# A nanobody against a MoaF-like protein

The target is the MoaF-like domain-containing protein from Ascovirus.

Target sequence: MTSSIKYPLKSATIQYSTDTFFNLKRVNFNHITINGFCNGKAYTETVQFSYKAISESVFMLWWYEYKTARTVTSVHDITNKRSYVNIFDRNSSVLYHLEGRIDEMDVSYEN

Starting nanobody, numbered sequentially along the chain: EVQLVESGGGVVQPGGSLRLSCVASRITENSDMMAWYRQTPGNQRDWLATIVGRRTRYYADSVKGRFTVSRDNAKNTVYLQMNSLRPEDTALYYCRDDTNDYWGQGTLVTVSS

Predicted structure:
């Protein structure tokens, strides 16, 4: 397992459909700010997140969003610019499976 | 306090072009999502276009290919270039900082038939 590899994200923009897209911005080692747009409505929330490197270029991330009551597990395939996300909406008890493209990414590359 | 001020609205013939501007008083480079919306009387505001970060742009199907959103960080300004305008584009156009939930006051665009 590649547990020593750090997730390099400073920001990422991911589109799942024409009117569903998200911007993730790294705040610190374990917090991200989520700017989401879905069905004509935008929201913003800063969450504590965890991650695991699956490979040098594939990362699994997960967090809870209090404002939306959603549990999110996301896989980011950096090389292929793809994102695969499971979203459980606690209010509706619906589990969403989405696949999207990473349209923009800014990474921290420290020497 | 952030203020968003739209300008560039006016009256234009069908097929014409307009460029809307949205100037932010305090946001320089890190407003993550800036967007344009429009509203006709009696209807909800419709999303048109969003610029995310520096250069990623998303458009509603109704304006894709005709409208272009862009930004100039040095001027704290977001633009909406509107081409091939149609009478149904007549509306009050709003800029919004979707990240911080600030709305502008709107600028009126009238496409006269």
């Amino acid at each position: 397992m590649t547990s020593s590899i750090k997730y390099p994200l400073k920001s990422a923009t991911i589109q799942y459909s024409t009117d569903t897209f998200f911007n993730l911005k790294r705040v610190n080692f374990n917090h991200i700010t989520i700017n989401g747009f879905c069905n004509g409505k935008a929201y913003t929330e800063t969450v504590q997140f965890s991650y695991k490197a699956i490979s040098e270029s594939v990362f699994m991330l997960w967090w809870y969003e209090y404002k939306t009551a959603r549990t999110v597990t996301s896989v980011h395939d950096i090389t292929n610019k793809r994102s695969y996300v499971n979203i459980f909406d606690r209010n509706s008890s619906v589990l969403y499976h989405l696949e999207g493209r990473i349209d923009e990414m800014d990474v921290s590359y420290e020497n | 306090e952030v203020q968003l001020v739209e300008s560039g609205g006016g009256v234009v013939q069908p097929g014409g072009s307009l460029r809307l501007s949205c100037v932010a008083s305090r946001i320089t480079e890190n407003s993550d999502m800036m967007a344009w919306y429009r509203q006709t009387p009696g209807n909800q505001r419709d999303w048109l276009a969003t610029i995310v970060g520096r250069r990623t742009r998303y458009y509603a199907d109704s304006v894709k290919g005709r409208f272009t959103v862009s930004r100039d960080n040095a001027k704290n300004t977001v633009y909406l270039q509107m081409n091939s305008l149609r009478p149904e584009d007549t509306a009050l156009y709003y800029c919004r900082d979707d990240t911080n939930d600030y709305w502008g006051q709107g600028t009126l665009v009238t496409v006269s038939s």

Every structure and effect on binding described here comes from computation, not from experiment.

## The binder's CDR2 loop

Round 1 puts glutamate in place of the binder's Tyr58, which lies against the target's Thr13, Gln15, Phe21 and Asp103 and hydrogen-bonds to Asp103. Compared with the start, this binder shows a large loss of predicted affinity. No reliable placement on the target emerges, probably because glutamate removes a broad ring and brings negative charge near an aspartate. The start remains the working design.

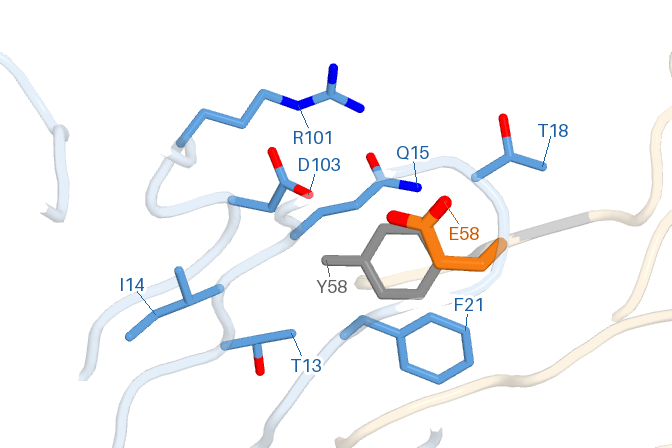
Glutamate (orange) in place of Tyr58 (gray), overlaid on the earlier pose near the target's Thr13, Gln15, Phe21 and Asp103 (blue). Here and below, any dashes link polar atoms that lie close in one sampled model; the text counts only contacts that most of the models share.

Round 2 tries asparagine in place of Arg55, which only grazes the target's Glu104. The predicted verdict for binding is improvement, and the change is kept. Asn55 is just as peripheral, but the binder's Arg54 now settles against Glu104 with a backbone hydrogen bond, so the benefit may be indirect. The binder's Glu29 also takes over from Asp32 in a salt bridge to the target's Lys25.

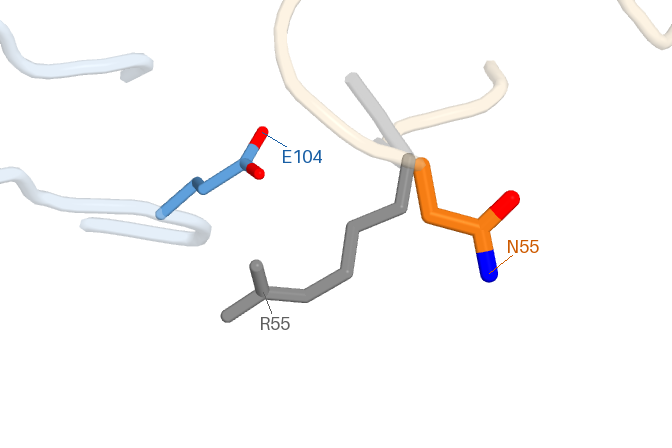
Asparagine in place of Arg55, beside the target's Glu104.

Round 3 tests tyrosine in place of Arg54, which adds a salt bridge to those contacts with the target's Glu104. When you make this change, predicted affinity falls sharply, so Arg54 stays. The binder's position becomes uncertain, plausibly because a neutral ring cannot supply the positive charge this acidic patch suits.

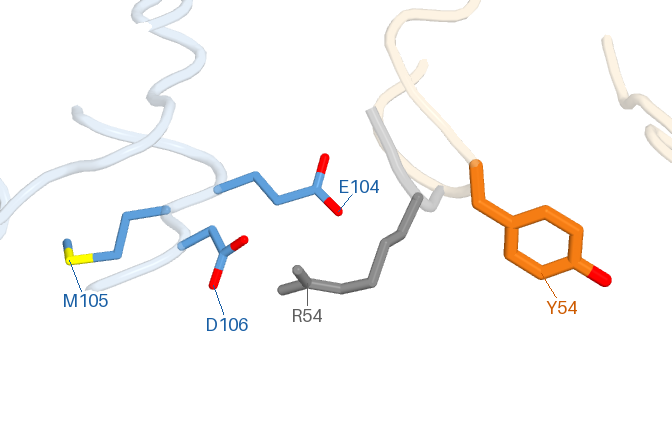
Tyrosine in place of Arg54, overlaid near the target's Glu104, Met105 and Asp106.

Round 4 puts glycine in place of Tyr59, which merely brushes the target's Thr18. The modelled complex appears far less stable than the working design, and the change is dropped. So faint a contact cannot explain why no dependable arrangement is found; Tyr59 may instead support the binder's own structure.

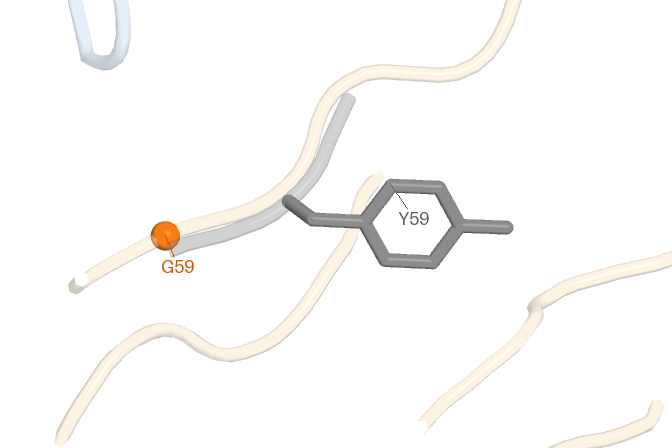
Glycine in place of Tyr59, overlaid on the earlier pose with no target residue close enough to draw.

Round 5 combines isoleucine in place of Val52, phenylalanine in place of Tyr58 and lysine in place of Asp98. Val52 touches the target's Asn23, Tyr58 bonds to its Asp103, and Asp98 rests on its Ala42. Against the working design, this binder shows a large loss of predicted affinity and is set aside. It has no clear docking position, and added bulk, a missing hydroxyl or reversed charge could each be responsible.

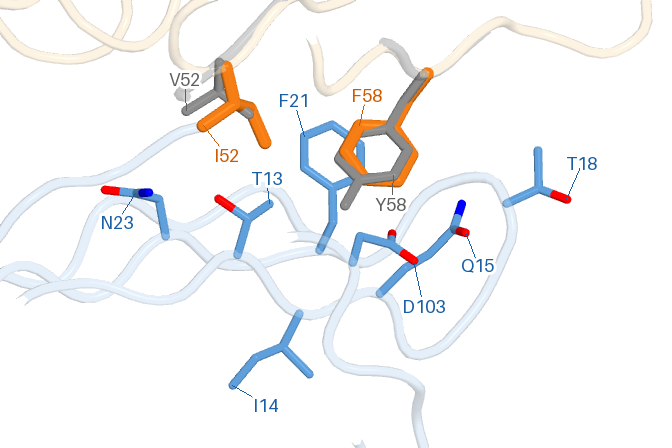
Isoleucine in place of Val52 and phenylalanine in place of Tyr58, overlaid near the target's Phe21, Asn23 and Asp103.

Round 6 tries tryptophan in place of Tyr59, at the fringe of the target's Thr18. The predicted verdict is severe impairment, so Tyr59 stays. The binder again lacks a trustworthy placement. Since both glycine and a larger ring fare badly, tyrosine's particular shape may matter, though target contacts do not show why.

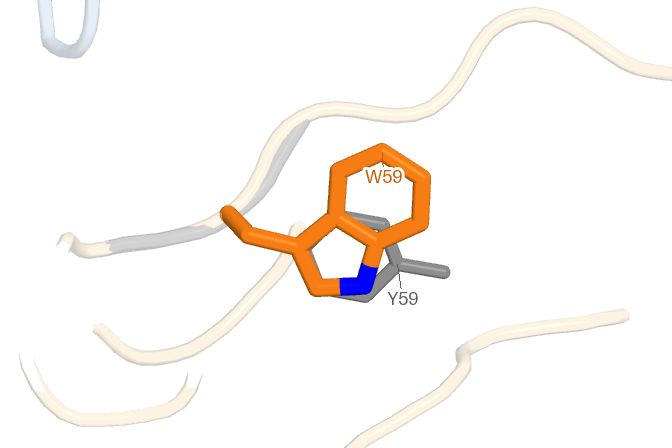
Tryptophan in place of Tyr59, overlaid on the earlier pose with no target residue close enough to draw.

## Around the target's Phe21 and Asn35

Round 7 introduces methionine in place of Ser31, methionine in place of Thr50 and glutamine in place of Tyr59. Ser31 touches the target's Lys25 and bonds through backbone to its Asn35, Thr50 meets its Phe21, and Tyr59 skims its Thr18. With these changes, predicted affinity falls steeply, and none is kept. The docking is unresolved. Losing Tyr59 might suffice, so the methionines cannot be judged separately.

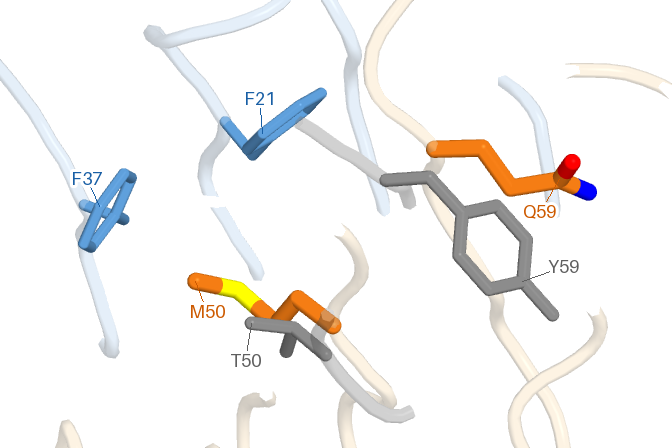
Methionine in place of Thr50 and glutamine in place of Tyr59, with the target's Phe21 and Phe37.

Round 8 pairs phenylalanine in place of Tyr58, the partner of the target's Asp103, with glycine in place of Arg96, which lightly touches the target's Ala42. The modelled complex appears much less stable, and the working design stands. No convincing pose forms. Suspicion falls on phenylalanine, shared with round 5, but glycine could also loosen CDR3.

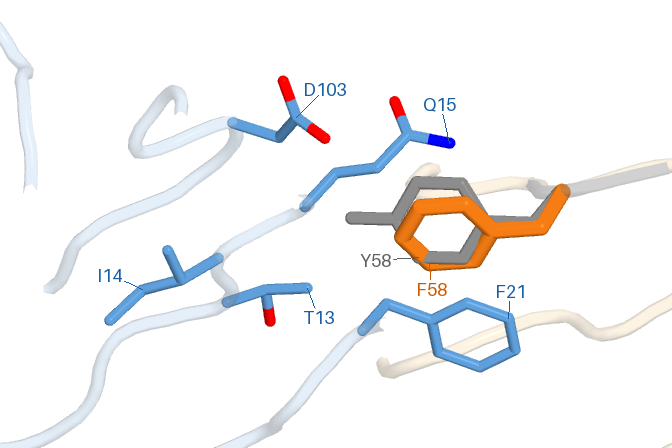
Phenylalanine in place of Tyr58, overlaid near the target's Gln15, Phe21 and Asp103.

Round 9 tests tryptophan alone in place of Tyr58, whose ring sits against the target's Thr13, Gln15 and Phe21. This binder shows a large loss of predicted affinity relative to the working design and is discarded. Its placement is unreliable, suggesting that aromatic character is not enough: tryptophan is bulkier and lacks tyrosine's hydroxyl.

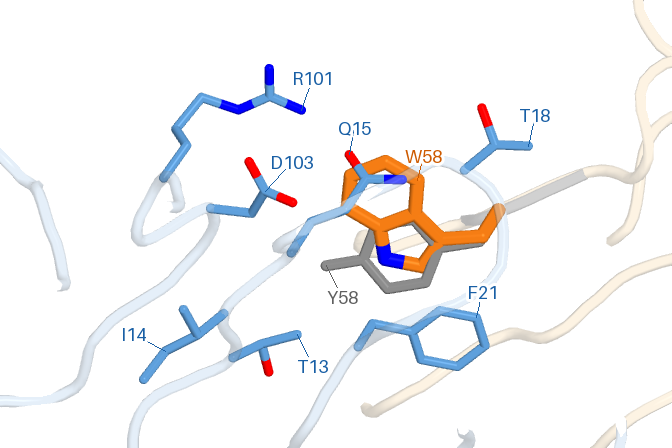
Tryptophan in place of Tyr58, overlaid near the target's Thr13, Gln15, Phe21 and Asp103.

Round 10 puts valine in place of Thr99, which touches and hydrogen-bonds to the target's Asn35. The predicted verdict is improvement, and Val99 joins the working design. Valine keeps the contact without the bond, so shape may count for more than polarity here. The binder's Met33 and Val52 also pick up the target's Gly36 and Thr13 respectively, and Asp32 reclaims the salt bridge from Glu29.

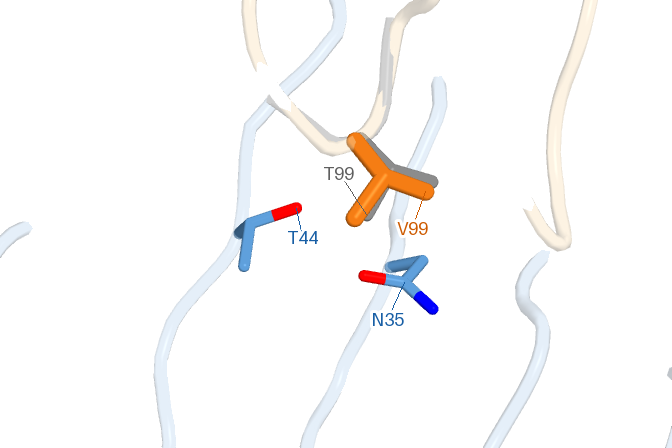
Valine in place of Thr99, with the target's Asn35 and Thr44.

Round 11 brings leucine in place of Met33, leucine in place of Thr50 and histidine in place of Tyr58. All three original residues touch the target's Phe21, and Met33 also covers its Asn35 and Gly36. When you make these changes, predicted affinity drops heavily, so they are abandoned. No firm pose remains. The fit around Phe21 is probably disturbed, though no single change can be blamed.

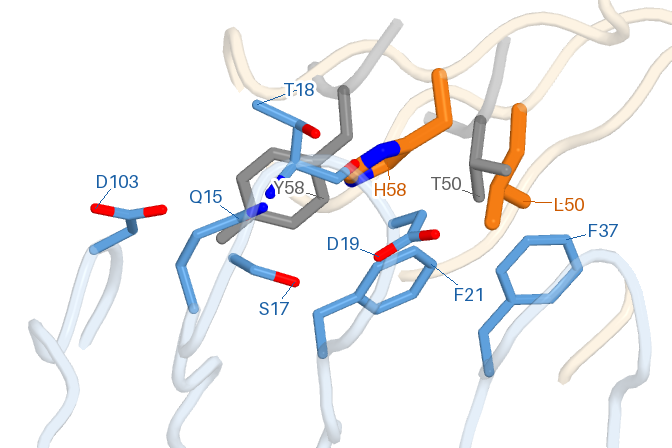
Leucine in place of Thr50 and histidine in place of Tyr58, with the target's Phe21, Phe37 and Asp103.

Round 12 uses threonine in place of Tyr58, which bonds to the target's Asp103, and glutamate in place of Asp98, which touches its Ala42. The modelled complex appears far less stable than the working design, and neither change is kept. The docking is ill defined. Threonine has a hydroxyl but is probably too short to stand in for tyrosine, although glutamate's share is unknown.

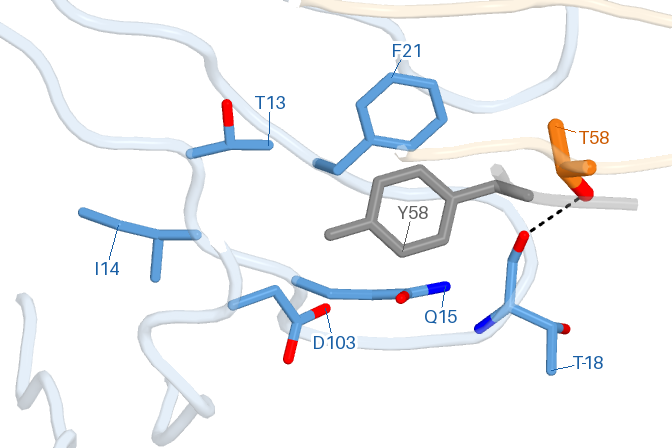
Threonine in place of Tyr58, with the target's Gln15, Phe21 and Asp103.

Round 13 tries isoleucine in place of Val99, which leans on the target's Asn35. Compared with the working design, this binder shows a loss of predicted affinity, so valine stays. Isoleucine still touches Asn35 but reaches nothing new, hinting that the site suits a nonpolar side chain of threonine's size.

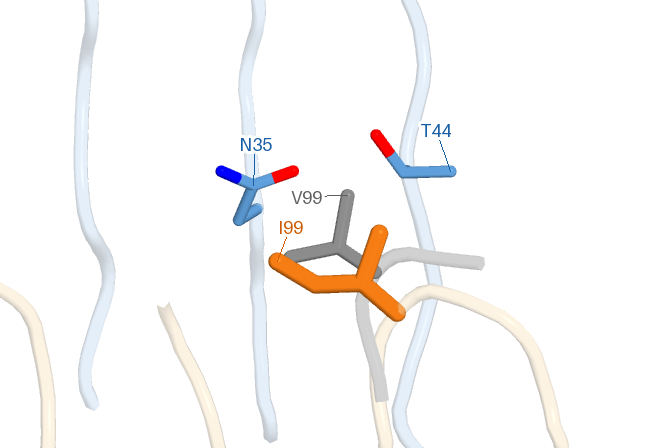
Isoleucine in place of Val99, with the target's Asn35 and Thr44.

Round 14 combines phenylalanine in place of Tyr58, bonded to the target's Asp103, with threonine in place of Val99, beside its Asn35. The predicted verdict is severe impairment, and both are dropped. No credible pose is found. This variant differs from the round 2 design only by Tyr58's hydroxyl, which points to the bond with Asp103 as important.

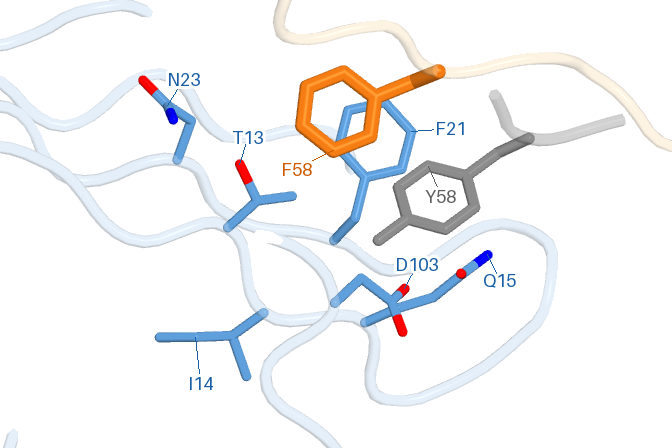
Phenylalanine in place of Tyr58, with the target's Gln15, Phe21 and Asp103.

## Beside the target's Glu104 and Asn23

Round 15 puts serine in place of Thr56 and glutamate in place of Asp98. Thr56 touches the target's Thr13 and bonds to its Glu104 through backbone and side chain, while Asp98 meets its Ala42. With these changes, predicted affinity rises greatly, and both are carried forward. Ser56 keeps the bonds and nestles against Glu104 instead of Thr13; Glu98 still touches Ala42. A smaller residue 56 may let the loop sit closer, but either change could deserve the credit.

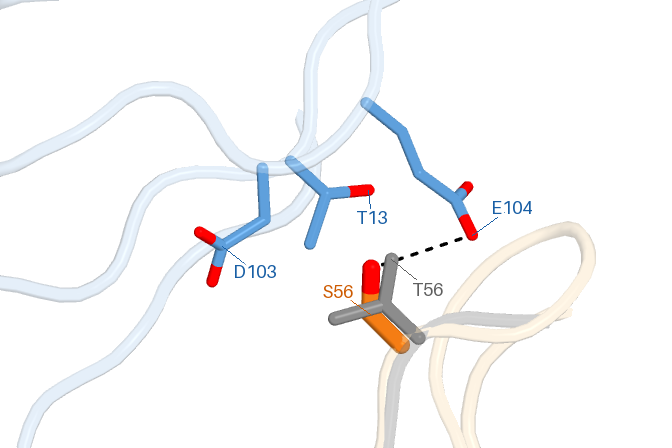
Serine in place of Thr56, with the target's Thr13, Asp103 and Glu104.

Round 16 introduces asparagine in place of Asp32, alanine in place of Ser56 and glutamate in place of Asp101. Asp32 forms a salt bridge with the target's Lys25, Ser56 bonds to its Glu104, and Asp101 has no steady partner. The modelled complex appears more stable and becomes the working design.

Asn32 trades the salt bridge for a hydrogen bond to the target's Asn23. Ala56 touches the target's Thr13 and Glu104 and keeps the backbone bond, while Glu101 remains without a partner. The binder's Met33 gains the target's Phe37, as Val52 leaves Thr13 and Phe21. The gain cannot be assigned to one change, but the hydroxyl at 56 seems dispensable.

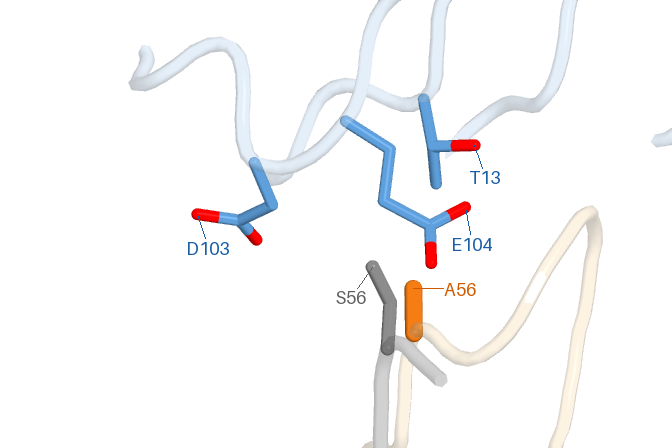
Alanine in place of Ser56, with the target's Thr13, Asp103 and Glu104.

Round 17 tests tyrosine in place of Asn32, which hydrogen-bonds to the target's Asn23. Against the working design, this binder shows a large loss of predicted affinity, so Asn32 stays. Tyrosine touches Asn23 without bonding, and the binder's Ala56 loses its hold on the target's Glu104, though Val52 regains the target's Thr13. The bulky ring may shift the whole binder.

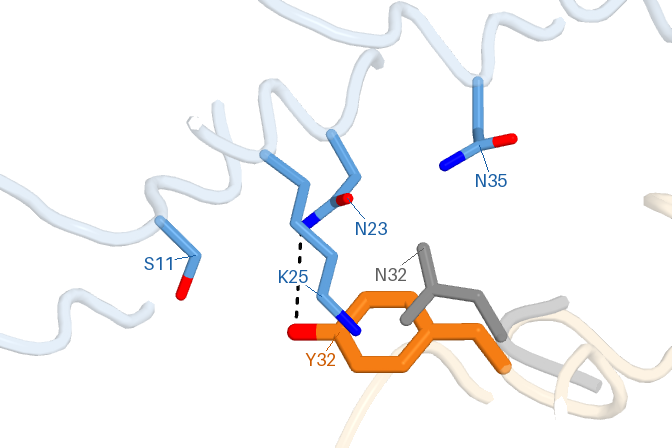
Tyrosine in place of Asn32, with the target's Asn23, Lys25 and Asn35.

## The interface as a whole

The best design comes from round 16 and carries Asn32, Asn55, Ala56, Glu98, Val99 and Glu101. Its interface is modelled with confidence, and it is predicted to bind far better than the start.

Final sequence: EVQLVESGGGVVQPGGSLRLSCVASRITENSNMMAWYRQTPGNQRDWLATIVGRNARYYADSVKGRFTVSRDNAKNTVYLQMNSLRPEDTALYYCRDEVNEYWGQGTLVTVSS

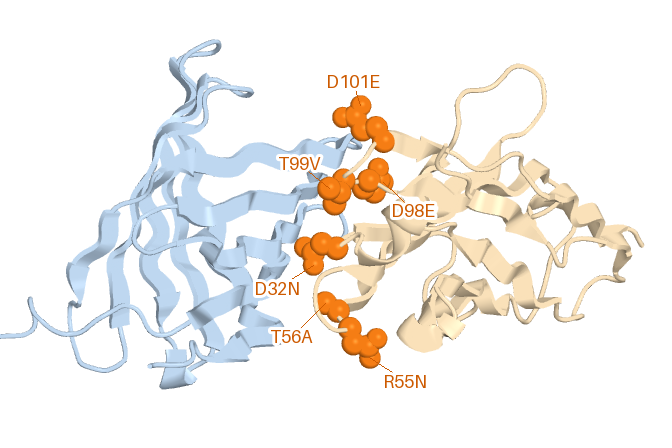
The final complex, with the target pale blue, the binder pale orange and side chains that differ from the start as orange spheres.

The predictions favor tyrosine at binder position 58, with its ring against the target's Thr13, Gln15 and Phe21 and its hydroxyl available to Asp103. The binder's Met33, Trp47 and Thr50 complete the cover over Phe21, although none is tested alone.

Along the target's acidic stretch, they favor arginine at binder position 54, which finally forms a salt bridge with the target's Asp106. Asparagine at 55 and a small residue at 56 accompany it, and all three make backbone hydrogen bonds with the target's Glu104.

Elsewhere, the favored binder has a compact polar residue at 32 facing the target's Asn23, an acidic residue at 98 beside its Ala42, and valine at 99, although that valine is not among the main final contacts. The predictions argue against tyrosine at 32 or 54, isoleucine at 99, and replacing either Tyr58 or Tyr59, even though Tyr59 hardly meets the target.